The target, a DUF4367 domain-containing protein from Ruminococcus sp. AM43-6: MFASSNDNNTDVWNVHGDVPADDLTDAFVCCEPTYIPNGFAEQDRIQEETMLIIDYSSNNEFIEYTQSSILTNNQIDTQNRTTEKVSINDNDALLSYDAYTSTIVWTDGRYSYTITGDLCKSDIIKMADSVNSTK

The starting design, an 88-residue minibinder: GIERFLEVIQSFPGLEVEVKRLTEKRLIARVTNKNTGKYQNIFIRYEKKPNYSFFHLATENFESLIPIKDDEDKAADVLRQQLKALAQ

The two are predicted to dock like this:
Amino acid sequence: MFASSNDNNTDVWNVHGDVPADDLTDAFVCCEPTYIPNGFAEQDRIQEETMLIIDYSSNNEFIEYTQSSILTNNQIDTQNRTTEKVSINDNDALLSYDAYTSTIVWTDGRYSYTITGDLCKSDIIKMADSVNSTK
Amino acid sequence: GIERFLEVIQSFPGLEVEVKRLTEKRLIARVTNKNTGKYQNIFIRYEKKPNYSFFHLATENFESLIPIKDDEDKAADVLRQQLKALAQ
């Protein structure tokens, strides 16, 4: 579910999902992309109790994937960017992009997902689609 | 760059700070409220490119992704807002 809300500017989108109490006590289940754009390879990985972050790089370009069990108050800068609502694995997603970068955020109700970096709209959608939530 | 965000965290009143990772592009810090003992991890990526800068701030209940064209000050302000919330 997406809602546009701002404290005092129009450049912010909030992504909000319901997180059942039982999901907050369950162990973190890593879900990661299976499609990575040509030329990118994993360079770094940070795994914490509530957060998985994977960095991919290709020369001087990067892509960052984040999976978090925290589902509140995602802010995405949309100033001077194109913003679109798209569907990722039957979930509403917010896509924001310009000539240099793309960012996409979505939730499946248990985790919040973010992909951002030096990649085009079509690649970021395909990468996001390749993230398989566990049941 | 990343050093600026570390200075902002380390100097913020009411918080204890443990730096877990510091590189040219990434800062991870555990921040504990001195009064309540509650803590959160703060994850920051900052990368300066010729045509834009990228700032990603994540905590356990907040995330901000800003492709910062020209204003590290905006990123620092976002960080300060989150530190104020954590220090409450």

The site is mostly strands. On the target's sheet, nonpolar I46, M51, I53 and F62 lie among acidic D44, E48, D55 and E64, with Y100 and D118 in neighboring loops. The binder covers this face with a mix of basic and aromatic side chains, while its fifth strand forms backbone hydrogen bonds with the target's N73, Q75 and D77. All the structures and binding effects here are computed and, however believable, have not been measured.

Trial 1 combines F43K and F54M in the binder's third and fourth strands, and predicted binding is about the same. F43 rests on the target's E48, M51 and I53, whereas lysine keeps I53 and finds a salt bridge to E64 and a hydrogen bond to T66. M54 still touches the target's F62 but not T116. The binder shifts, and the new polar contacts may offset the lost packing. The starting sequence remains the working design.

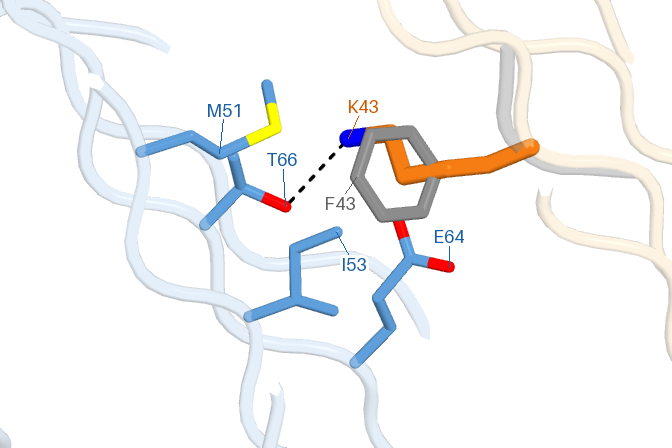
F43K near the target's M51, I53, E64 and T66, with the old binder laid onto the new pose; the old side chain is gray, the new one orange and target residues blue. Dashes in these pictures mark polar contacts in a single prediction; the description keeps to bonds found in a majority of the models.

Trial 2 makes L65V in the fifth strand, with a neutral predicted effect. Leucine pairs its backbone with the target's Q75 and D77 and leans on T114 and T116, while the shorter valine only grazes Q75. The contacts do not explain why this costs so little. The working design keeps L65.

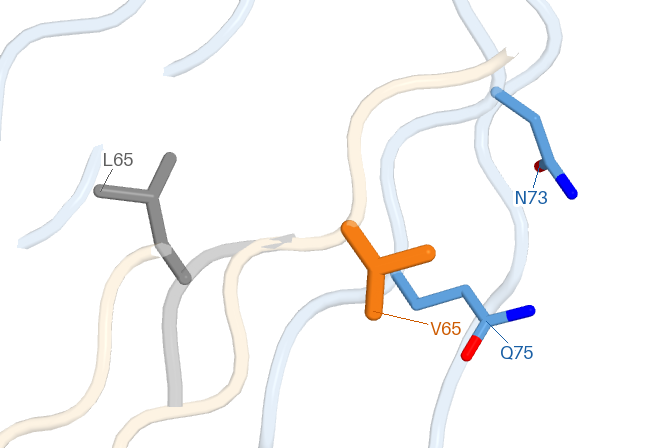
L65V beside the target's N73 and Q75, with the old binder overlaid on the new pose.

With E63N on the same strand, trial 3 leaves the modelled interface about as good as before. Asparagine preserves the backbone pairing with the target's N73 and Q75 and the hydrogen bond to N74, trading the bond to T114 for packing on L71. Backbone bonds do not require a particular side chain, which may explain the tolerance. The substitution is set aside.

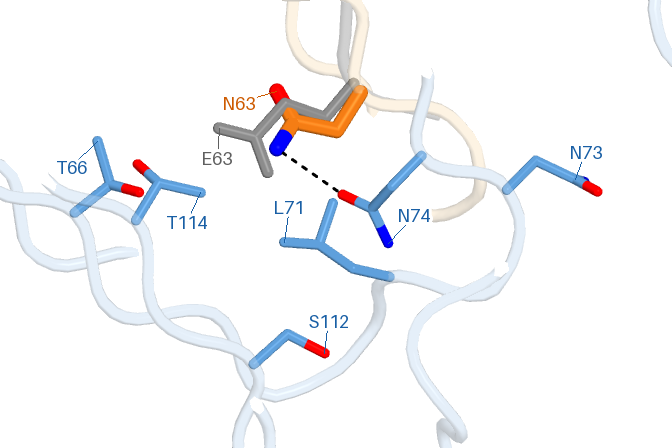
E63N among the target's T66, L71, N73, N74 and T114.

Trial 4 tries N41A in the third strand, and no real change in affinity is expected. Asparagine only brushes the target's E48 and alanine has no lasting contact, so there is probably little to lose. N41 stays.

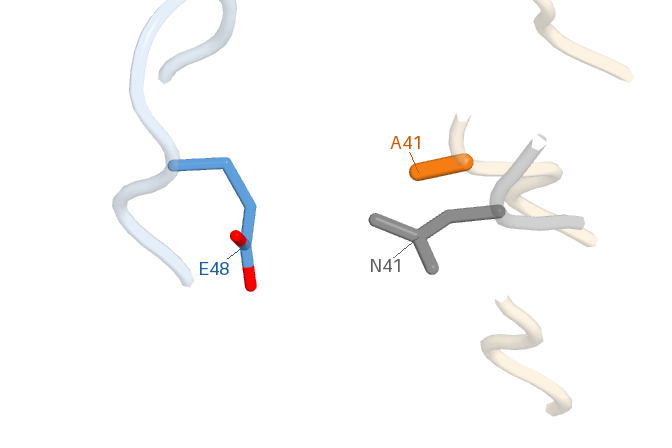
N41A and the target's E48.

In trial 5, P67L in the fifth strand improves the modelled interface. Proline sits against the target's R81, while leucine makes a backbone hydrogen bond to D77. Proline lacks a backbone NH and fits poorly into regular strands, so replacing it plausibly lets the two strands pair further along. The binder's E60 loses contact with the target's I70, but P67L enters the working design.

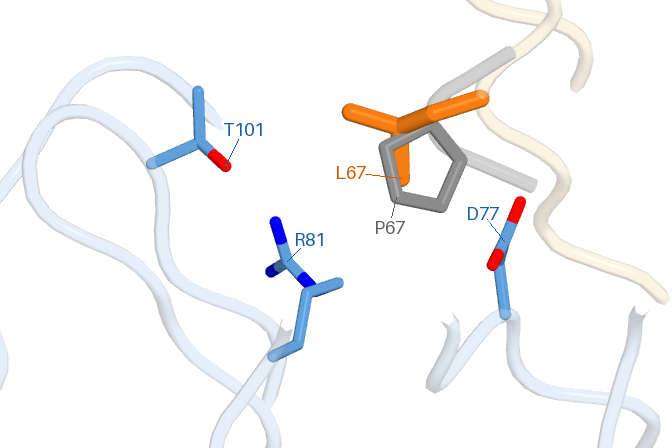
P67L with the target's D77, R81 and T101.

Trial 6 pairs F54S with F62K, and the design is predicted to bind better. Serine keeps contact with the target's F62 and gives up T116. At binder position 62, in the fifth strand, phenylalanine's packing on the target's Q75 gives way to backbone pairing between lysine and N73. The binder's E63 and L65 lose their contacts with the target's T114 and T116, respectively, suggesting that the strand settles differently. Neither substitution can be credited alone, and both are carried forward.

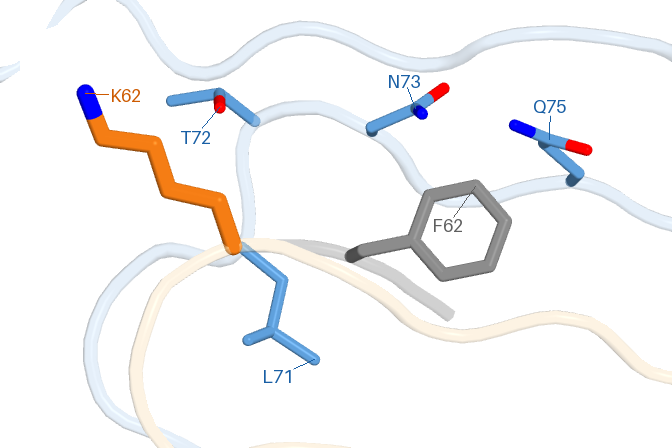
F62K alongside the target's L71, T72, N73 and Q75.

Trial 7 brings F43Y and I68H, and the predicted effect is negligible. Tyrosine covers the target's E48, M51 and I53 just as phenylalanine does. In the fifth strand, I68 has a backbone hydrogen bond to the target's D77 and touches R81, while histidine bonds to D77 and lies against it and Q79. These look like even exchanges, and neither is kept.

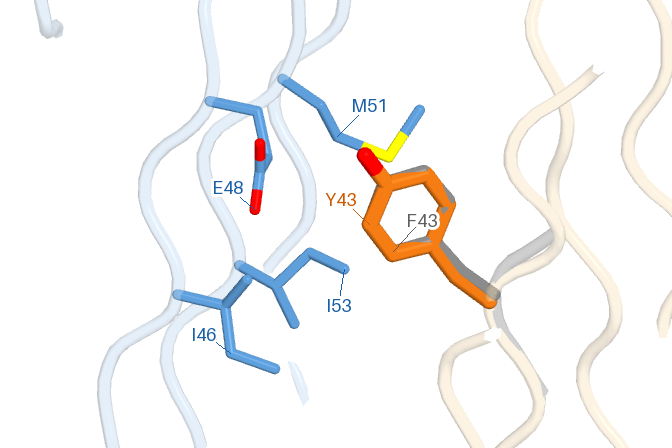
F43Y against the target's I46, E48, M51 and I53.

Trial 8 introduces K49E in the third strand, which is expected to reduce affinity sharply. Lysine forms a salt bridge with the target's D118 and a hydrogen bond to the backbone of N60. Glutamate makes neither and scarcely reaches N60, and the binder's S54 and H56 lose packing too. The likely cause is that a negative charge now sits where a positive one complemented D118. The working design retains K49.

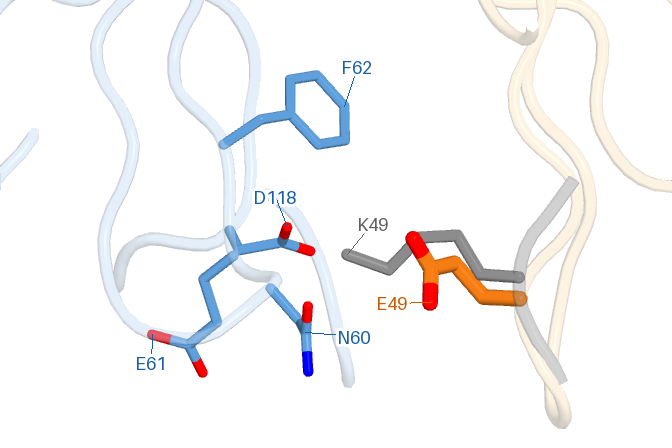
K49E near the target's N60, E61, F62 and D118.

After R26Q and N51R in trial 9, the modelled interface deteriorates badly. From the second strand, R26 lies on the target's I46 and forms salt bridges with D55 and E64. Glutamine manages only a hydrogen bond to D55. In its loop, R51 keeps asparagine's contact with the target's Y100 and adds a salt bridge to D118, but the binder moves and its Y52 leaves Y100. Losing R26 is a plausible cause, though the pair cannot be separated. Both are discarded.

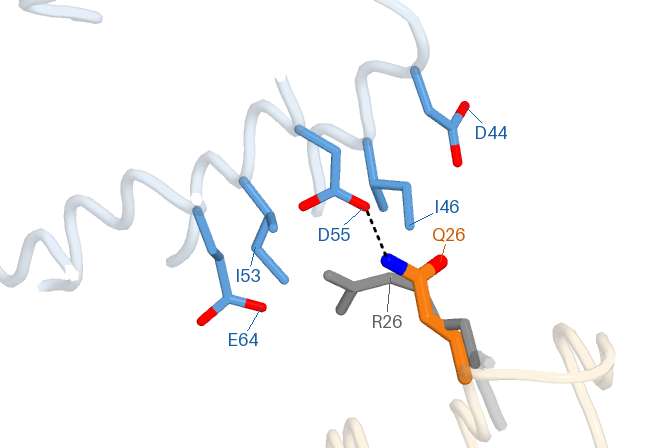
R26Q with the target's D44, I46, I53, D55 and E64.

Trial 10 combines R26N and F43H, making the design much less likely to bind, by the model. N26 touches the target's I46 but has no charge to offer D55 or E64. Histidine keeps the ring's packing on M51 and I53, with I46 replacing E48. The pose changes, and the binder's K49 loses its bonds to the target's N60 and D118, so the damage seems to spread beyond the substituted positions. The working design is unchanged.

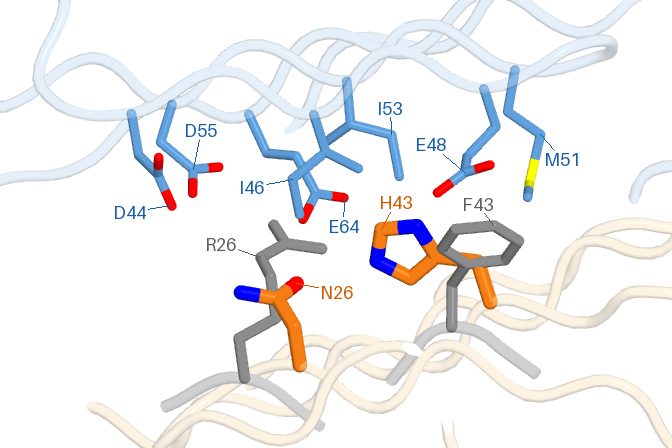
F43H and R26N over the target's I46, E48, M51, I53, D55 and E64.

For K20Q with R26Y in trial 11, the predicted effect is strongly negative. Glutamine gives up the first-strand lysine's salt bridge to the target's E48. Tyrosine packs on I46 and hydrogen bonds to E48, but replaces neither of arginine's salt bridges. The binder's R45 takes up D55 and E64, while its K49 loses D118. Removing positive charge from this acidic face is probably costly, and the pair is dropped.

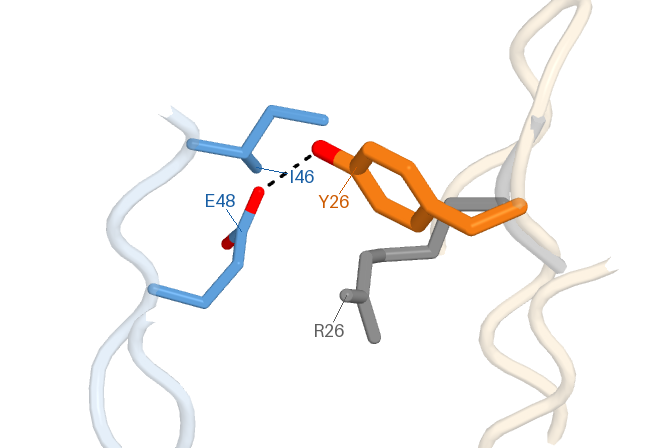
R26Y by the target's I46 and E48, with the old binder superimposed on the new pose.

Trial 12 makes R21Q and K62Y, and the design is predicted to bind far worse. In the first strand, R21 forms a salt bridge with the target's D44, whereas glutamine just skims I46. Y62 packs and hydrogen bonds with the target's Q75 in place of lysine's backbone pairing with N73. Either loss could be responsible, and neither substitution is adopted.

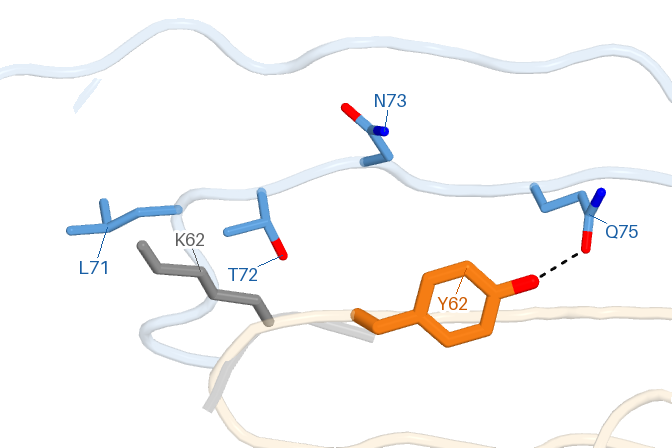
K62Y next to the target's L71, T72, N73 and Q75.

Trial 13 tests I68H alone, and predicted binding holds steady. Histidine again exchanges isoleucine's contact with the target's R81 for packing on D77 and Q79, and still bonds to D77. Read with trial 7, this suggests that F43Y is also close to neutral. I68 remains.

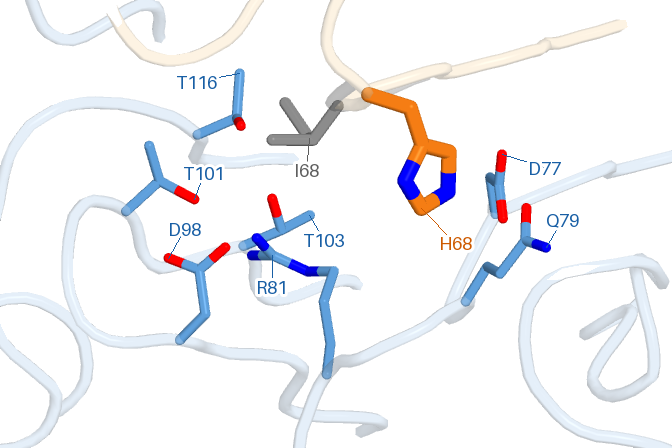
I68H with the target's D77, Q79 and R81.

In trial 14, F43W and R45I in the third strand are expected to reduce affinity greatly. Tryptophan keeps phenylalanine's partners on the target, E48, M51 and I53. R45 lies across the target's F62 and E64, while isoleucine reaches only E64. The binder's R26 also swaps its salt bridge with E64 for one with D44. A bulkier ring or a lost charge could be disturbing the fit, and both substitutions are rejected.

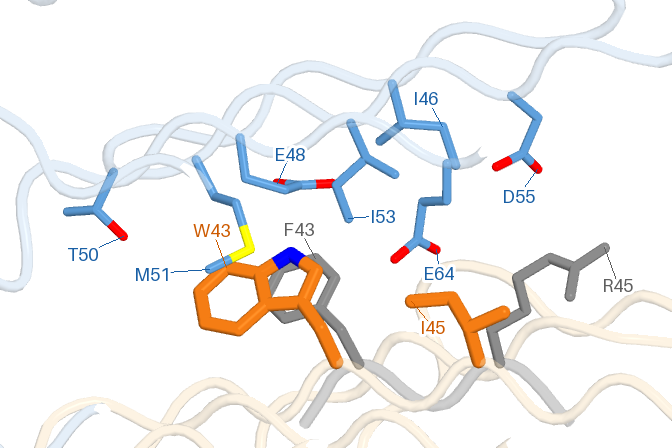
F43W and R45I facing the target's I46, E48, M51, I53, D55 and E64.

Trial 15 joins E60L and I66Q, and the modelled interface deteriorates severely. The variant cannot be placed reliably, so only the old contacts offer clues. E60, in a loop, sits near the like charge of the target's E48. I66 by now pairs its backbone with the target's Q75 and D77 and packs on T114 and T116, the role L65 has in the starting design. A polar glutamine may suit that spot poorly, though E60L could contribute. The working design stands.

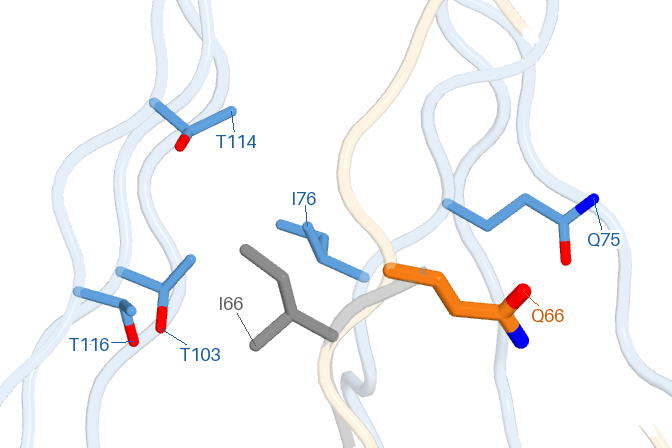
I66Q near the target's Q75, I76, T103, T114 and T116, with the variant laid onto the earlier design's pose.

With N61D in trial 16, the design is about equally likely to bind, by the model. This loop asparagine only glances off the target's I70 and L71, and aspartate makes no consistent contact. The added charge is presumably too peripheral to matter. N61 is retained.

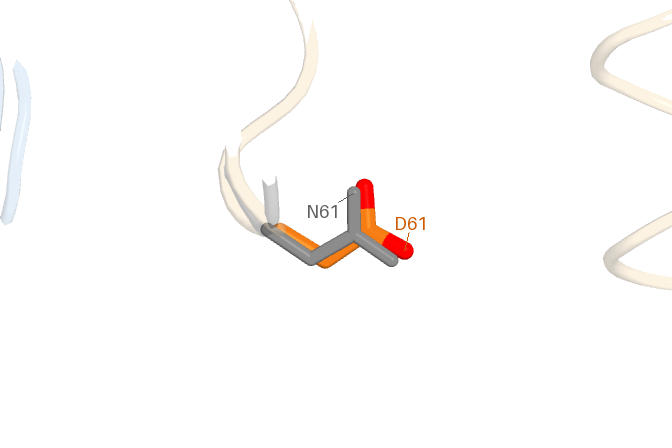
N61D, with no target residue close enough to be drawn.

Trial 17 combines R26N and R45Q, and the predicted effect is heavily negative. N26 again keeps the target's I46 but loses the salt bridges to D55 and E64. Q45 hydrogen bonds to both acids, while giving up arginine's packing on the target's F62. Neutral hydrogen bonds appear to be a poor replacement for positive charge here. Both arginines stay.

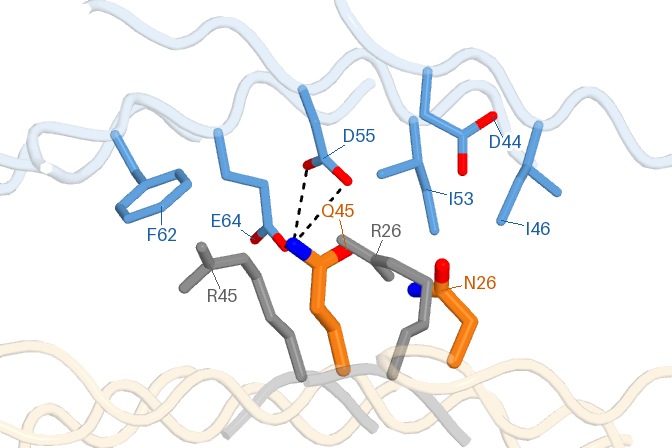
R26N and R45Q with the target's D44, I46, I53, D55, F62 and E64.

In trial 18, S54F and E63L together are expected to enhance affinity. The restored phenylalanine packs on the target's T116 as well as F62. E63 hydrogen bonds to and touches the target's N73, whereas leucine rests on Q75, and the binder's R45 regains its salt bridge to D55. More nonpolar packing and less negative charge could both help, but their shares are unknown. Both substitutions join the working design.

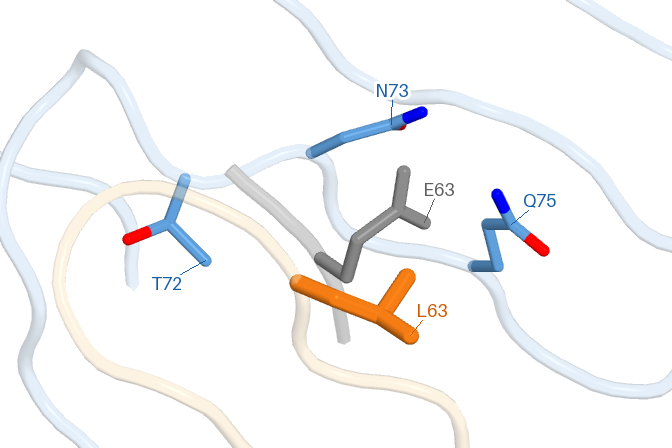
E63L beside the target's T72, N73 and Q75.

This is the best design overall, with a confidently modelled interface and far better predicted binding than the start. Because position 54 returns to phenylalanine, it differs only by F62K, E63L and P67L, all in the fifth strand.

Its sequence: GIERFLEVIQSFPGLEVEVKRLTEKRLIARVTNKNTGKYQNIFIRYEKKPNYSFFHLATENKLSLILIKDDEDKAADVLRQQLKALAQ

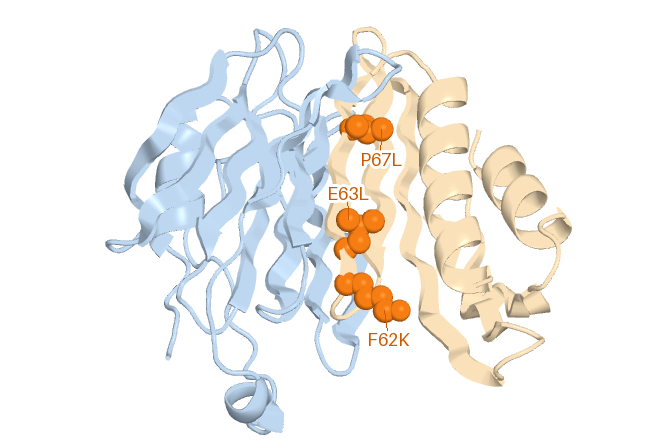
The whole final complex, with the target pale blue, the binder pale orange and side chains that differ from the start as orange spheres.

For this target, the predictions favor positive side chains facing the acidic sheet. The clearest case is the binder's K49, opposite the target's D118. The binder's R26, bridging D55 and E64, and its R21 and R45, near D44 and D55, also look worth keeping: every variant lacking one is predicted to fare much worse, although each carries a second substitution.

The predictions also favor a fifth strand free to pair with the target's N73, Q75 and D77. The best version has K62 and L63, a nonpolar I66 against the target's T116, and leucine in place of proline at 67. Binder F43 and F54 cover the target's nonpolar patches, though some alternatives are tolerated, as they are at binder positions 41, 61 and 68. By the model, the things to avoid are an acid at 49, the loss of positive charge over the target's acids, and a proline interrupting the pairing strand.